Q: The target is acylphosphatase from Lactonifactor, and the binder is a 93-residue miniprotein.

Target: MKIRQRLRIMESSNQKDLKIKLFFLADQMGLSGWIQHEAEGIVAAEIQGEEECLNLYLEQSMALYHISKERLICGPAKKGEAAREGLKIG

Starting binder: MSFKELIIKLLRKEGFTESAVESIMDEFKENGIDDISFEELKEKARELIEEDEDLDEDAKKVLEEIIEADEDEEEEIYGRPFVLPLILKLLLQ

This is the structural model for those sequences.
């Protein structure tokens, strides 16, 4: 079942390419949604895909890009919507 | 080769899907930077070095190589590893 999940990630001062890295991984894993800067030092996203794939995406993002759990805020998982297909960077 | 054509080629080389390439180029167009000159790229690199005191040493070295490059070195610079992520950082951040 496809789910969608809102994410907010706080950037460290020496990791200002996080938006692009998160976008690349989502693209490689076939996920949809959007990723953008919400404010200085904060990357926001809403990612949609199969539940197992989205969970793996979160795990891989934290491991590959050294994102501690305290820096990642996940909203509740919602039912995926077909109208939200495609992946956008902002 | 135009800047747009070169960046698309480099994004494909990095493994971005065509959909992702389109999204990146659309974002460049929205910001008015999809046809930036090599001299304009150098100016943005100079600005980033001056304004970002936390810029890591590897990124600063790449930016300095861009700034010091001659016009006839442009294609070689874009083809070097690690240049594309930095260009994306300059233009999307």
């Amino acid at each position: 079942m496809k789910i969608r999940q809102r994410l907010r990630i706080m950037e460290s001062s020496n990791q200002k390419d996080l938006k692009i890295k998160l976008f690349f991984l989502a693209d490689q894993m076939g996920l949809s949604g959007w990723i953008q800067h919400e404010a200085e030092g904060i990357v926001a996203a809403e990612i949609q895909g199969e539940e197992e794939c989205l969970n793996l995406y979160l795990e891989q993002s934290m491991a590959l890009y050294h994102i501690s759990k305290e820096r990642l805020i996940c909203g509740p998982a919602k039912k995926g919507e077909a109208a939200r297909e495609g992946l956008k960077i902002g | 080769m135009s800047f747009k054509e070169l960046i698309i080629k480099l994004l494909r080389k990095e493994g971005f899907t065509e959909s992702a390439v389109e999204s990146i180029m659309d974002e460049f167009k929205e910001n008015g930077i999809d046809d930036i000159s090599f001299e304009e790229l150098k100016e943005k690199a100079r600005e980033l070095i001056e304004e970002d005191e936390d810029l890591d040493e590897d990124a600063k070295k790449v930016l300095e190589e861009i700034i010091e490059a001659d016009e006839d070195e442009e294609e070689e610079i874009y083809g070097r590893p690690f240049v594309l992520p930095l260009i994306l950082k300059l233009l999307l951040q």

Structures and outcomes here are all computed: they are predicted changes in binding, not measured ones. The first mutant makes two changes to the starting binder, I24A in helix 2 and E64K in helix 4. Does it weaken or strengthen the predicted association with the target?

A: It weakens it, by a large predicted margin, so the starting binder remains the running best. Binder Ile24 rests against target Phe23, while Glu64 has no steady contact. With both changes the model no longer settles on a pose, so there are no new contacts to compare. Losing greasy surface at Ile24 is a likely cause, but the pair is not separated.

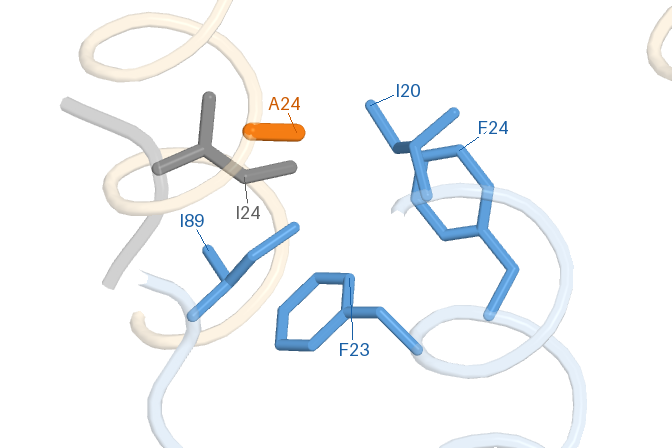
Close-up of I24A, with the old side chain in gray, the new one in orange, and target residues Ile20, Phe23, Phe24 and Ile89 in blue. Each close-up shows one of several predicted models, with close polar atoms joined by dashes; the text goes by what most predictions agree on, which may be fewer bonds.

Q: Next is E27Q alone, further along helix 2. Is predicted binding preserved?

A: No, it's reduced, and the change is dropped. Glu27 sits against target Gly90 in the starting binder. The Gln27 mutant has no pose the model is sure of. Glutamine is close to glutamate in size but lacks its negative charge, so the charge may matter here, though no contact shows how.

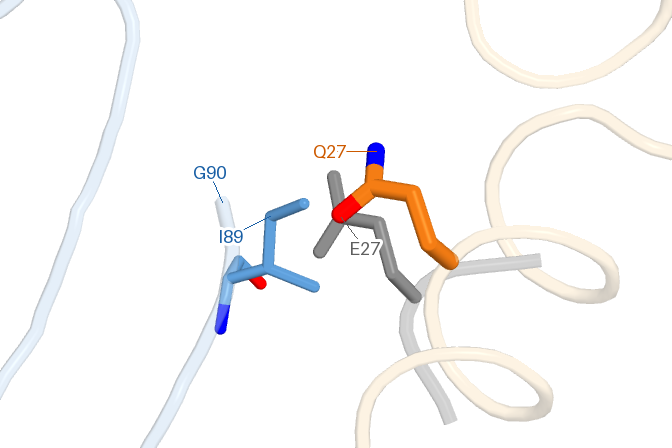
Close-up of E27Q beside target residues Ile89 and Gly90.

Q: S19R puts a long, positive side chain near the start of helix 2. Is predicted binding impaired?

A: Not at all; it's enhanced, and S19R joins the running best. Ser19 has no steady contact with the target. Arg19 forms a salt bridge with target Asp27, hydrogen-bonds to the backbone of Asp27 and Leu31, and lies against Gly30 and Leu87. Binder Ser23 also gains a hydrogen bond to the backbone of Leu87. The opposite charges of Arg19 and Asp27 probably help.

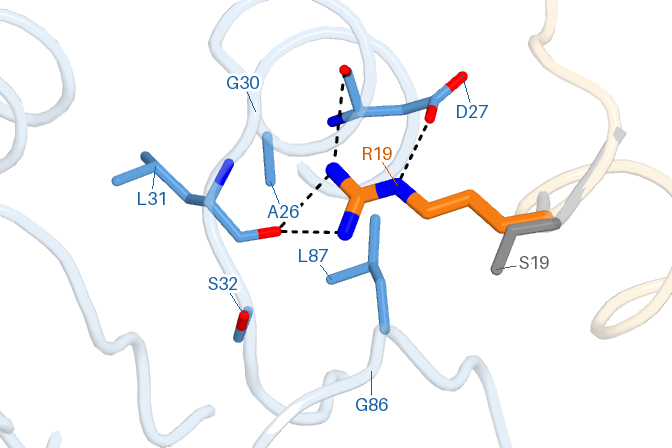
Close-up of S19R with target residues Ala26, Asp27, Gly30, Leu31, Ser32, Gly86 and Leu87.

Q: The next mutant pairs E14N in helix 1 with K89R in helix 6. Does it weaken or strengthen the predicted association?

A: It strengthens it, and both changes are carried forward. The contacts hardly explain why. Residue 14 only grazes target Phe24 before and after, and residue 89 stays against Lys16 as either lysine or arginine. Elsewhere, binder Glu27 now also reaches Ile89. Neither change can be credited alone.

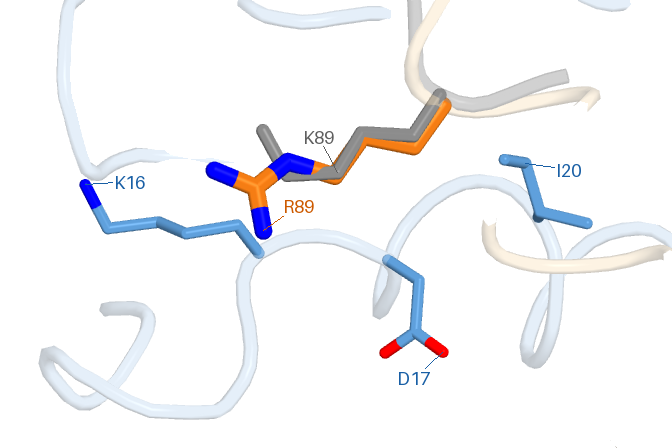
Close-up of K89R with target residues Lys16, Asp17 and Ile20.

Q: What about Q93I, at the very end of the binder chain? Is predicted binding preserved?

A: No, it's reduced, and Gln93 stays. In the running best, the backbone of Gln93 hydrogen-bonds to target His37. Ile93 loses that bond and makes only faint contact with Lys19 and His37. The greasy side chain doesn't appear to repay the loss.

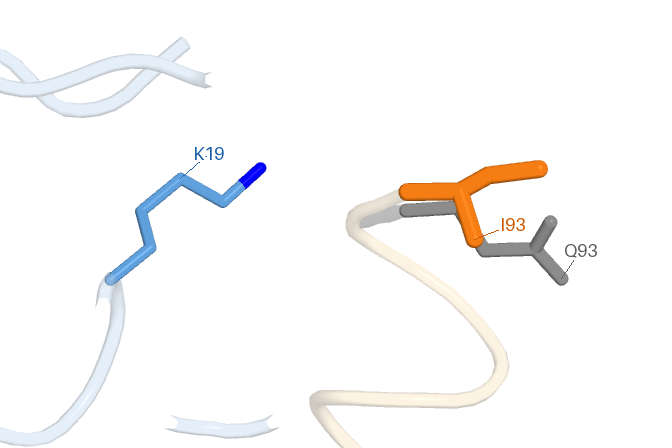
Close-up of Q93I near target residue Lys19.

Q: One position earlier, L92R swaps a greasy side chain for a positive one. Is predicted binding impaired?

A: Yes, severely, and the change is dropped. Leu92 lies against target Ile89, while its backbone hydrogen-bonds to Lys19. With Arg92 the model finds no dependable pose. A charged side chain is probably a poor substitute for leucine beside Ile89.

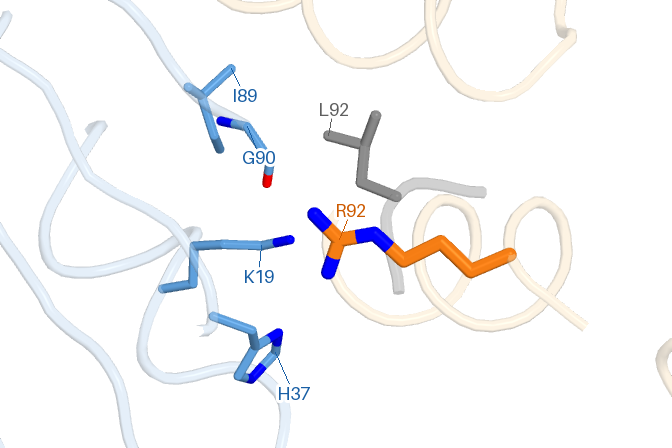
Close-up of L92R, laid onto the earlier design's pose, with target residues Lys19, His37, Ile89 and Gly90.

Q: Back in helix 2, S23Q lengthens a small polar side chain. Does this weaken or strengthen the predicted association?

A: It weakens it by a large margin, so Ser23 stays. Ser23 touches target Phe23 and hydrogen-bonds to the backbone of Leu87 and Ile89. Gln23 leaves the model without a trustworthy pose. Those serine contacts are no longer assured, but nothing shows what displaces them, so the cause stays open.

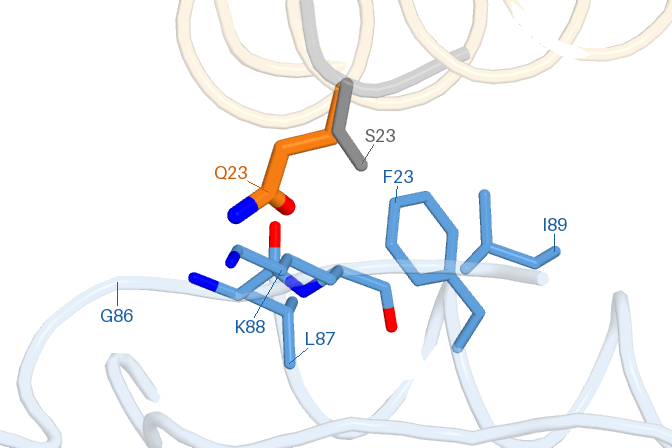
Close-up of S23Q, laid onto the earlier design's pose, with target residues Phe23, Gly86, Leu87, Lys88 and Ile89.

Q: N31R brings another arginine, toward the far end of helix 2. Is predicted binding preserved?

A: Preserved and improved, so Arg31 enters the running best. Asn31 has no steady contact. Arg31 hydrogen-bonds to the backbone of target Gly90, although it also comes near Lys19, which has the same charge. The new bond seems to outweigh that repulsion.

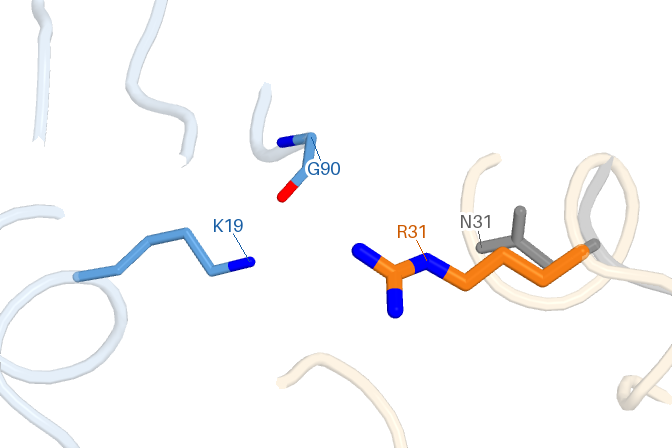
Close-up of N31R with target residues Lys19 and Gly90.

Q: A20I enlarges a small side chain in helix 2. Is predicted binding impaired?

A: Yes, badly, and Ala20 is retained. It sits against target Phe23 and Asp27. With Ile20 the model can't place the binder reliably. The likely reason is size: isoleucine is much bulkier than the alanine that fits here.

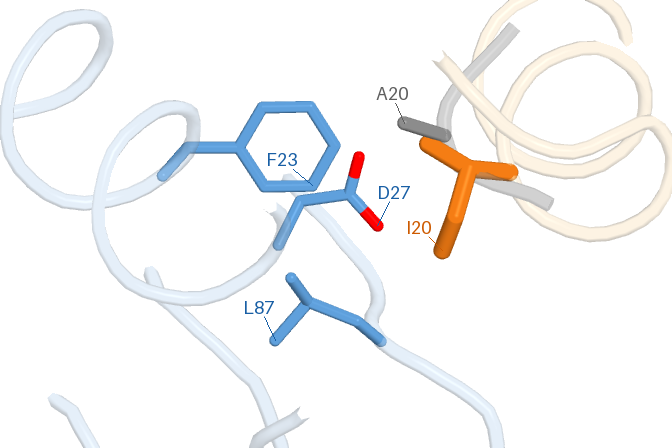
Close-up of A20I with target residues Phe23, Asp27 and Leu87.

Q: The next mutant combines R19P and E27Q, both in helix 2. Does it weaken or strengthen the predicted association?

A: It weakens it, and neither change is kept. Pro19 has no steady contact, so Arg19's salt bridge with Asp27 and its other contacts all vanish. Gln27 still meets Gly90 but no longer Ile89, and binder Ser23 loses its contact with Phe23. Losing the arginine's charge probably hurts, but the two changes aren't separated.

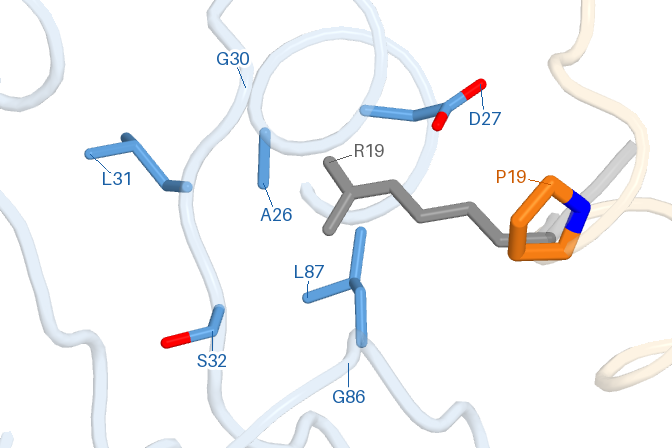
Close-up of R19P with target residues Ala26, Asp27, Gly30, Leu31, Ser32, Gly86 and Leu87.

Q: In helix 6, F82E and P85M are made together. Is predicted binding preserved?

A: Preserved and improved, and both changes are carried forward. Pro85 only brushes target Asp17 and Ile20, whereas Met85 rests firmly against Ile20. Residue 82 has no steady contact as either phenylalanine or glutamate. Greasy contact between Met85 and Ile20 may help, but the gain belongs to the pair.

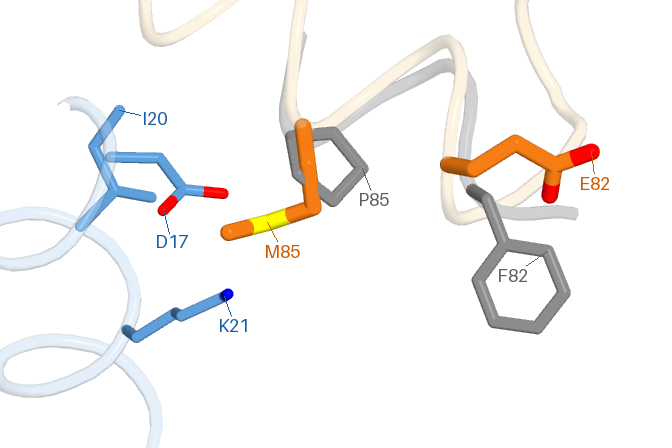
Close-up of P85M and F82E with target residues Asp17, Ile20 and Lys21.

Q: S23E returns to position 23 with a negative side chain. Is predicted binding impaired?

A: No, it's essentially preserved, but with no clear gain the running best keeps Ser23. Glu23 still touches target Phe23 and hydrogen-bonds to the backbone of Ile89, but loses the bond to Leu87. It gains a salt bridge with Lys88, which may offset that loss.

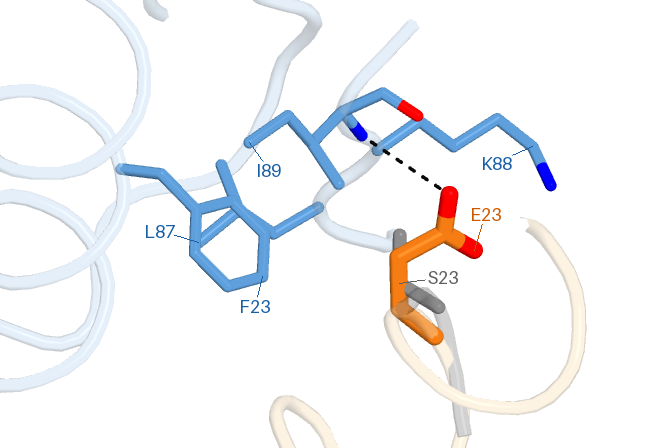
Close-up of S23E with target residues Phe23, Leu87, Lys88 and Ile89.

Q: Now R19K and E27F together. Does this mutant weaken or strengthen the predicted association?

A: It weakens it, so Arg19 and Glu27 remain. Lys19 makes no steady contact, losing the salt bridge and every other Arg19 contact. Phe27 still lies against Ile89 and Gly90. Elsewhere, binder Leu92 reaches Ile20, and Arg31 moves away from Lys19. Positive charge alone doesn't seem to replace arginine, though E27F may contribute.

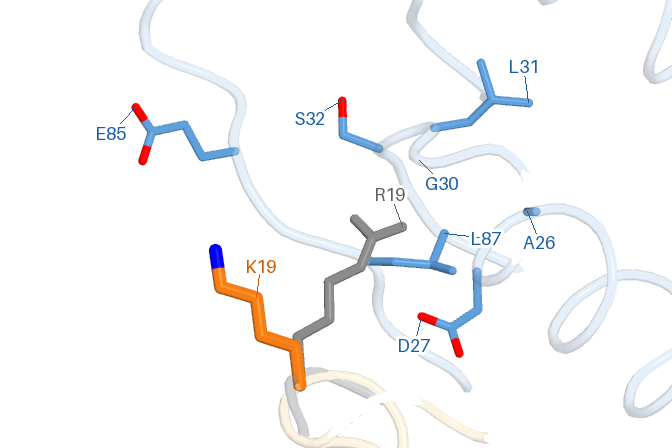
Close-up of R19K with target residues Ala26, Asp27, Gly30, Leu31, Ser32, Glu85 and Leu87.

Q: The next pair is G15H, in the loop before helix 2, and L92D, at the end of helix 6. Is predicted binding preserved?

A: No, it's greatly reduced, and both changes are dropped. His15 keeps the backbone hydrogen bond to target Gln28. Asp92 gains a salt bridge with Lys19 and touches His37, but comes near Asp17, which is also negative. The backbone bond to Lys19 passes to binder Leu91, Arg89 pairs with Asp17 while nearing Lys16, and Arg19 leaves Gly30. Repulsion from Asp17 may contribute, but the pair hides each change's share.

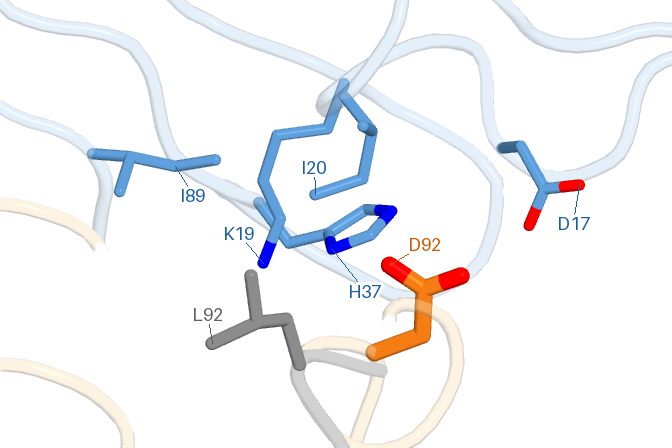
Close-up of L92D with target residues Asp17, Lys19, Ile20, His37 and Ile89.

Q: F16H alters an aromatic side chain in that same loop. Is predicted binding impaired?

A: No, it's preserved, at about the same level, and Phe16 stays in the running best. Phe16 meets target Phe23 and Phe24; His16 meets only Phe24. Backbone hydrogen bonds from Gly15 to Gln28 and from Thr17 to Asp27 disappear, while Ile24 and Met85 gain contact with Phe24. Those gains may balance the losses.

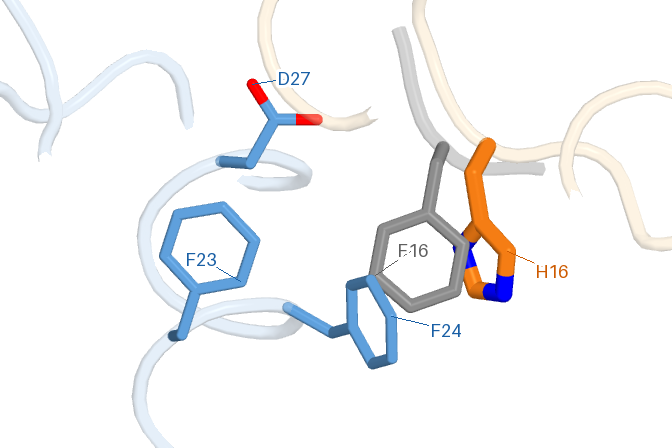
Close-up of F16H with target residues Phe23, Phe24 and Asp27.

Q: F16Y and T17E come together, side by side in the loop. Does this mutant weaken or strengthen the predicted association?

A: It weakens it, and neither change is kept. Tyr16 touches Phe24 but not Phe23. Thr17 hydrogen-bonds to target Asp27 through both side chain and backbone; Glu17 loses these bonds and puts a second negative charge near Asp27. That repulsion is a plausible cause, though F16Y isn't tested apart from it.

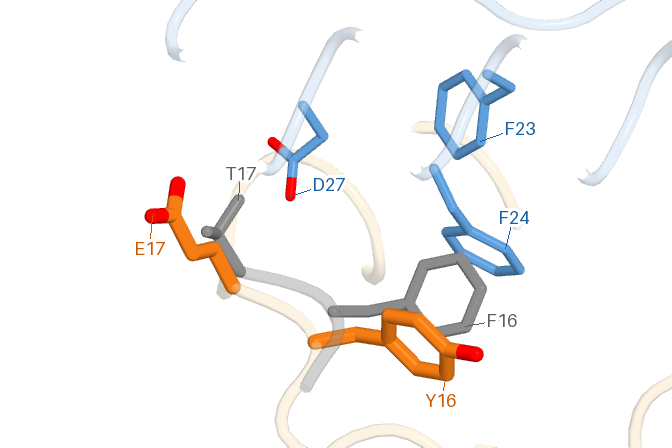
Close-up of F16Y and T17E with target residues Phe23, Phe24 and Asp27.

Q: Next come S23N in helix 2 and L88I in helix 6. Is predicted binding preserved?

A: No, it's greatly reduced, and both changes are dropped. Asn23 keeps its contact with Phe23 and its bond to the backbone of Leu87, but loses the one to Ile89. Ile88 still rests against Ile20, as Leu88 does. Arg19 also loses its bond to the backbone of Asp27. These modest losses don't fully explain so large a drop.

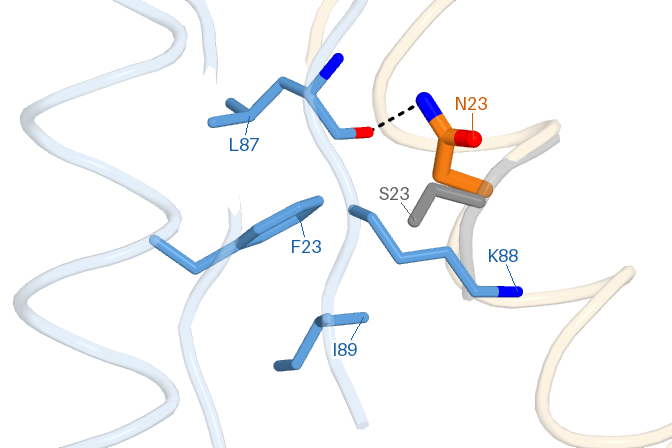
Close-up of S23N with target residues Phe23, Leu87, Lys88 and Ile89.

Q: Last, Q93D places a negative charge at the chain end. Is predicted binding impaired?

A: No, it's preserved, at about the same level, so Gln93 remains. In the current running best Gln93 has no steady contact, and Asp93 only skims target His37. So little contact fits so little effect.

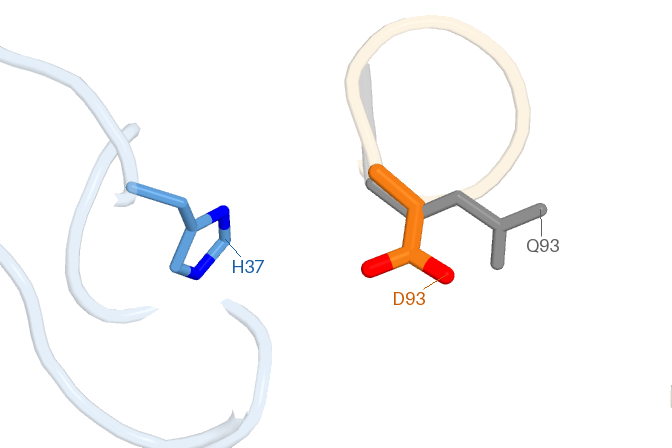
Close-up of Q93D beside target residue His37.

Q: Which design finishes as the overall best, and what does it contain?

A: It is the running best after F82E and P85M, carrying S19R, E14N, K89R, N31R, F82E and P85M. Its predicted binding is far better than the starting binder's.

Final binder: MSFKELIIKLLRKNGFTERAVESIMDEFKERGIDDISFEELKEKARELIEEDEDLDEDAKKVLEEIIEADEDEEEEIYGRPEVLMLILRLLLQ

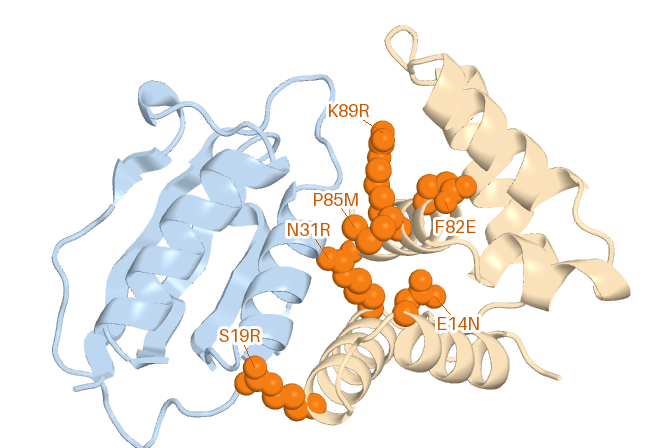
The whole final complex, with the target in pale blue, the binder in pale orange, and the side chains that differ from the start as orange spheres.

Q: What does this target want from a binder?

A: The predictions favor a helix 2 that meets Phe23 with small or greasy side chains and reaches outward with arginines. Position 20 wants something small like alanine, and isoleucine is best avoided. Position 24 suits isoleucine, though its loss is tested only alongside E64K. At 23, serine works and glutamate holds level, while glutamine fares badly, as does asparagine when paired with L88I.

Arginine suits position 19, facing Asp27, and position 31, reaching the backbone of Gly90. Proline and lysine at 19 both do worse, though always with a change at 27. There, glutamate is the safest choice, since glutamine does worse even alone.

In the loop, an aromatic residue at 16 and threonine at 17 serve well. Histidine at 16 is tolerated, but glutamate at 17 risks repulsion from Asp27. In helix 6, greasy residues at 85, 88 and 92 face Ile20 or its surroundings, and arginine at 89 lies by Lys16 and Asp17. Charge at 92 is best avoided: arginine fails alone, and aspartate fails alongside G15H. At 93, aspartate is tolerated, while isoleucine does worse in an earlier background.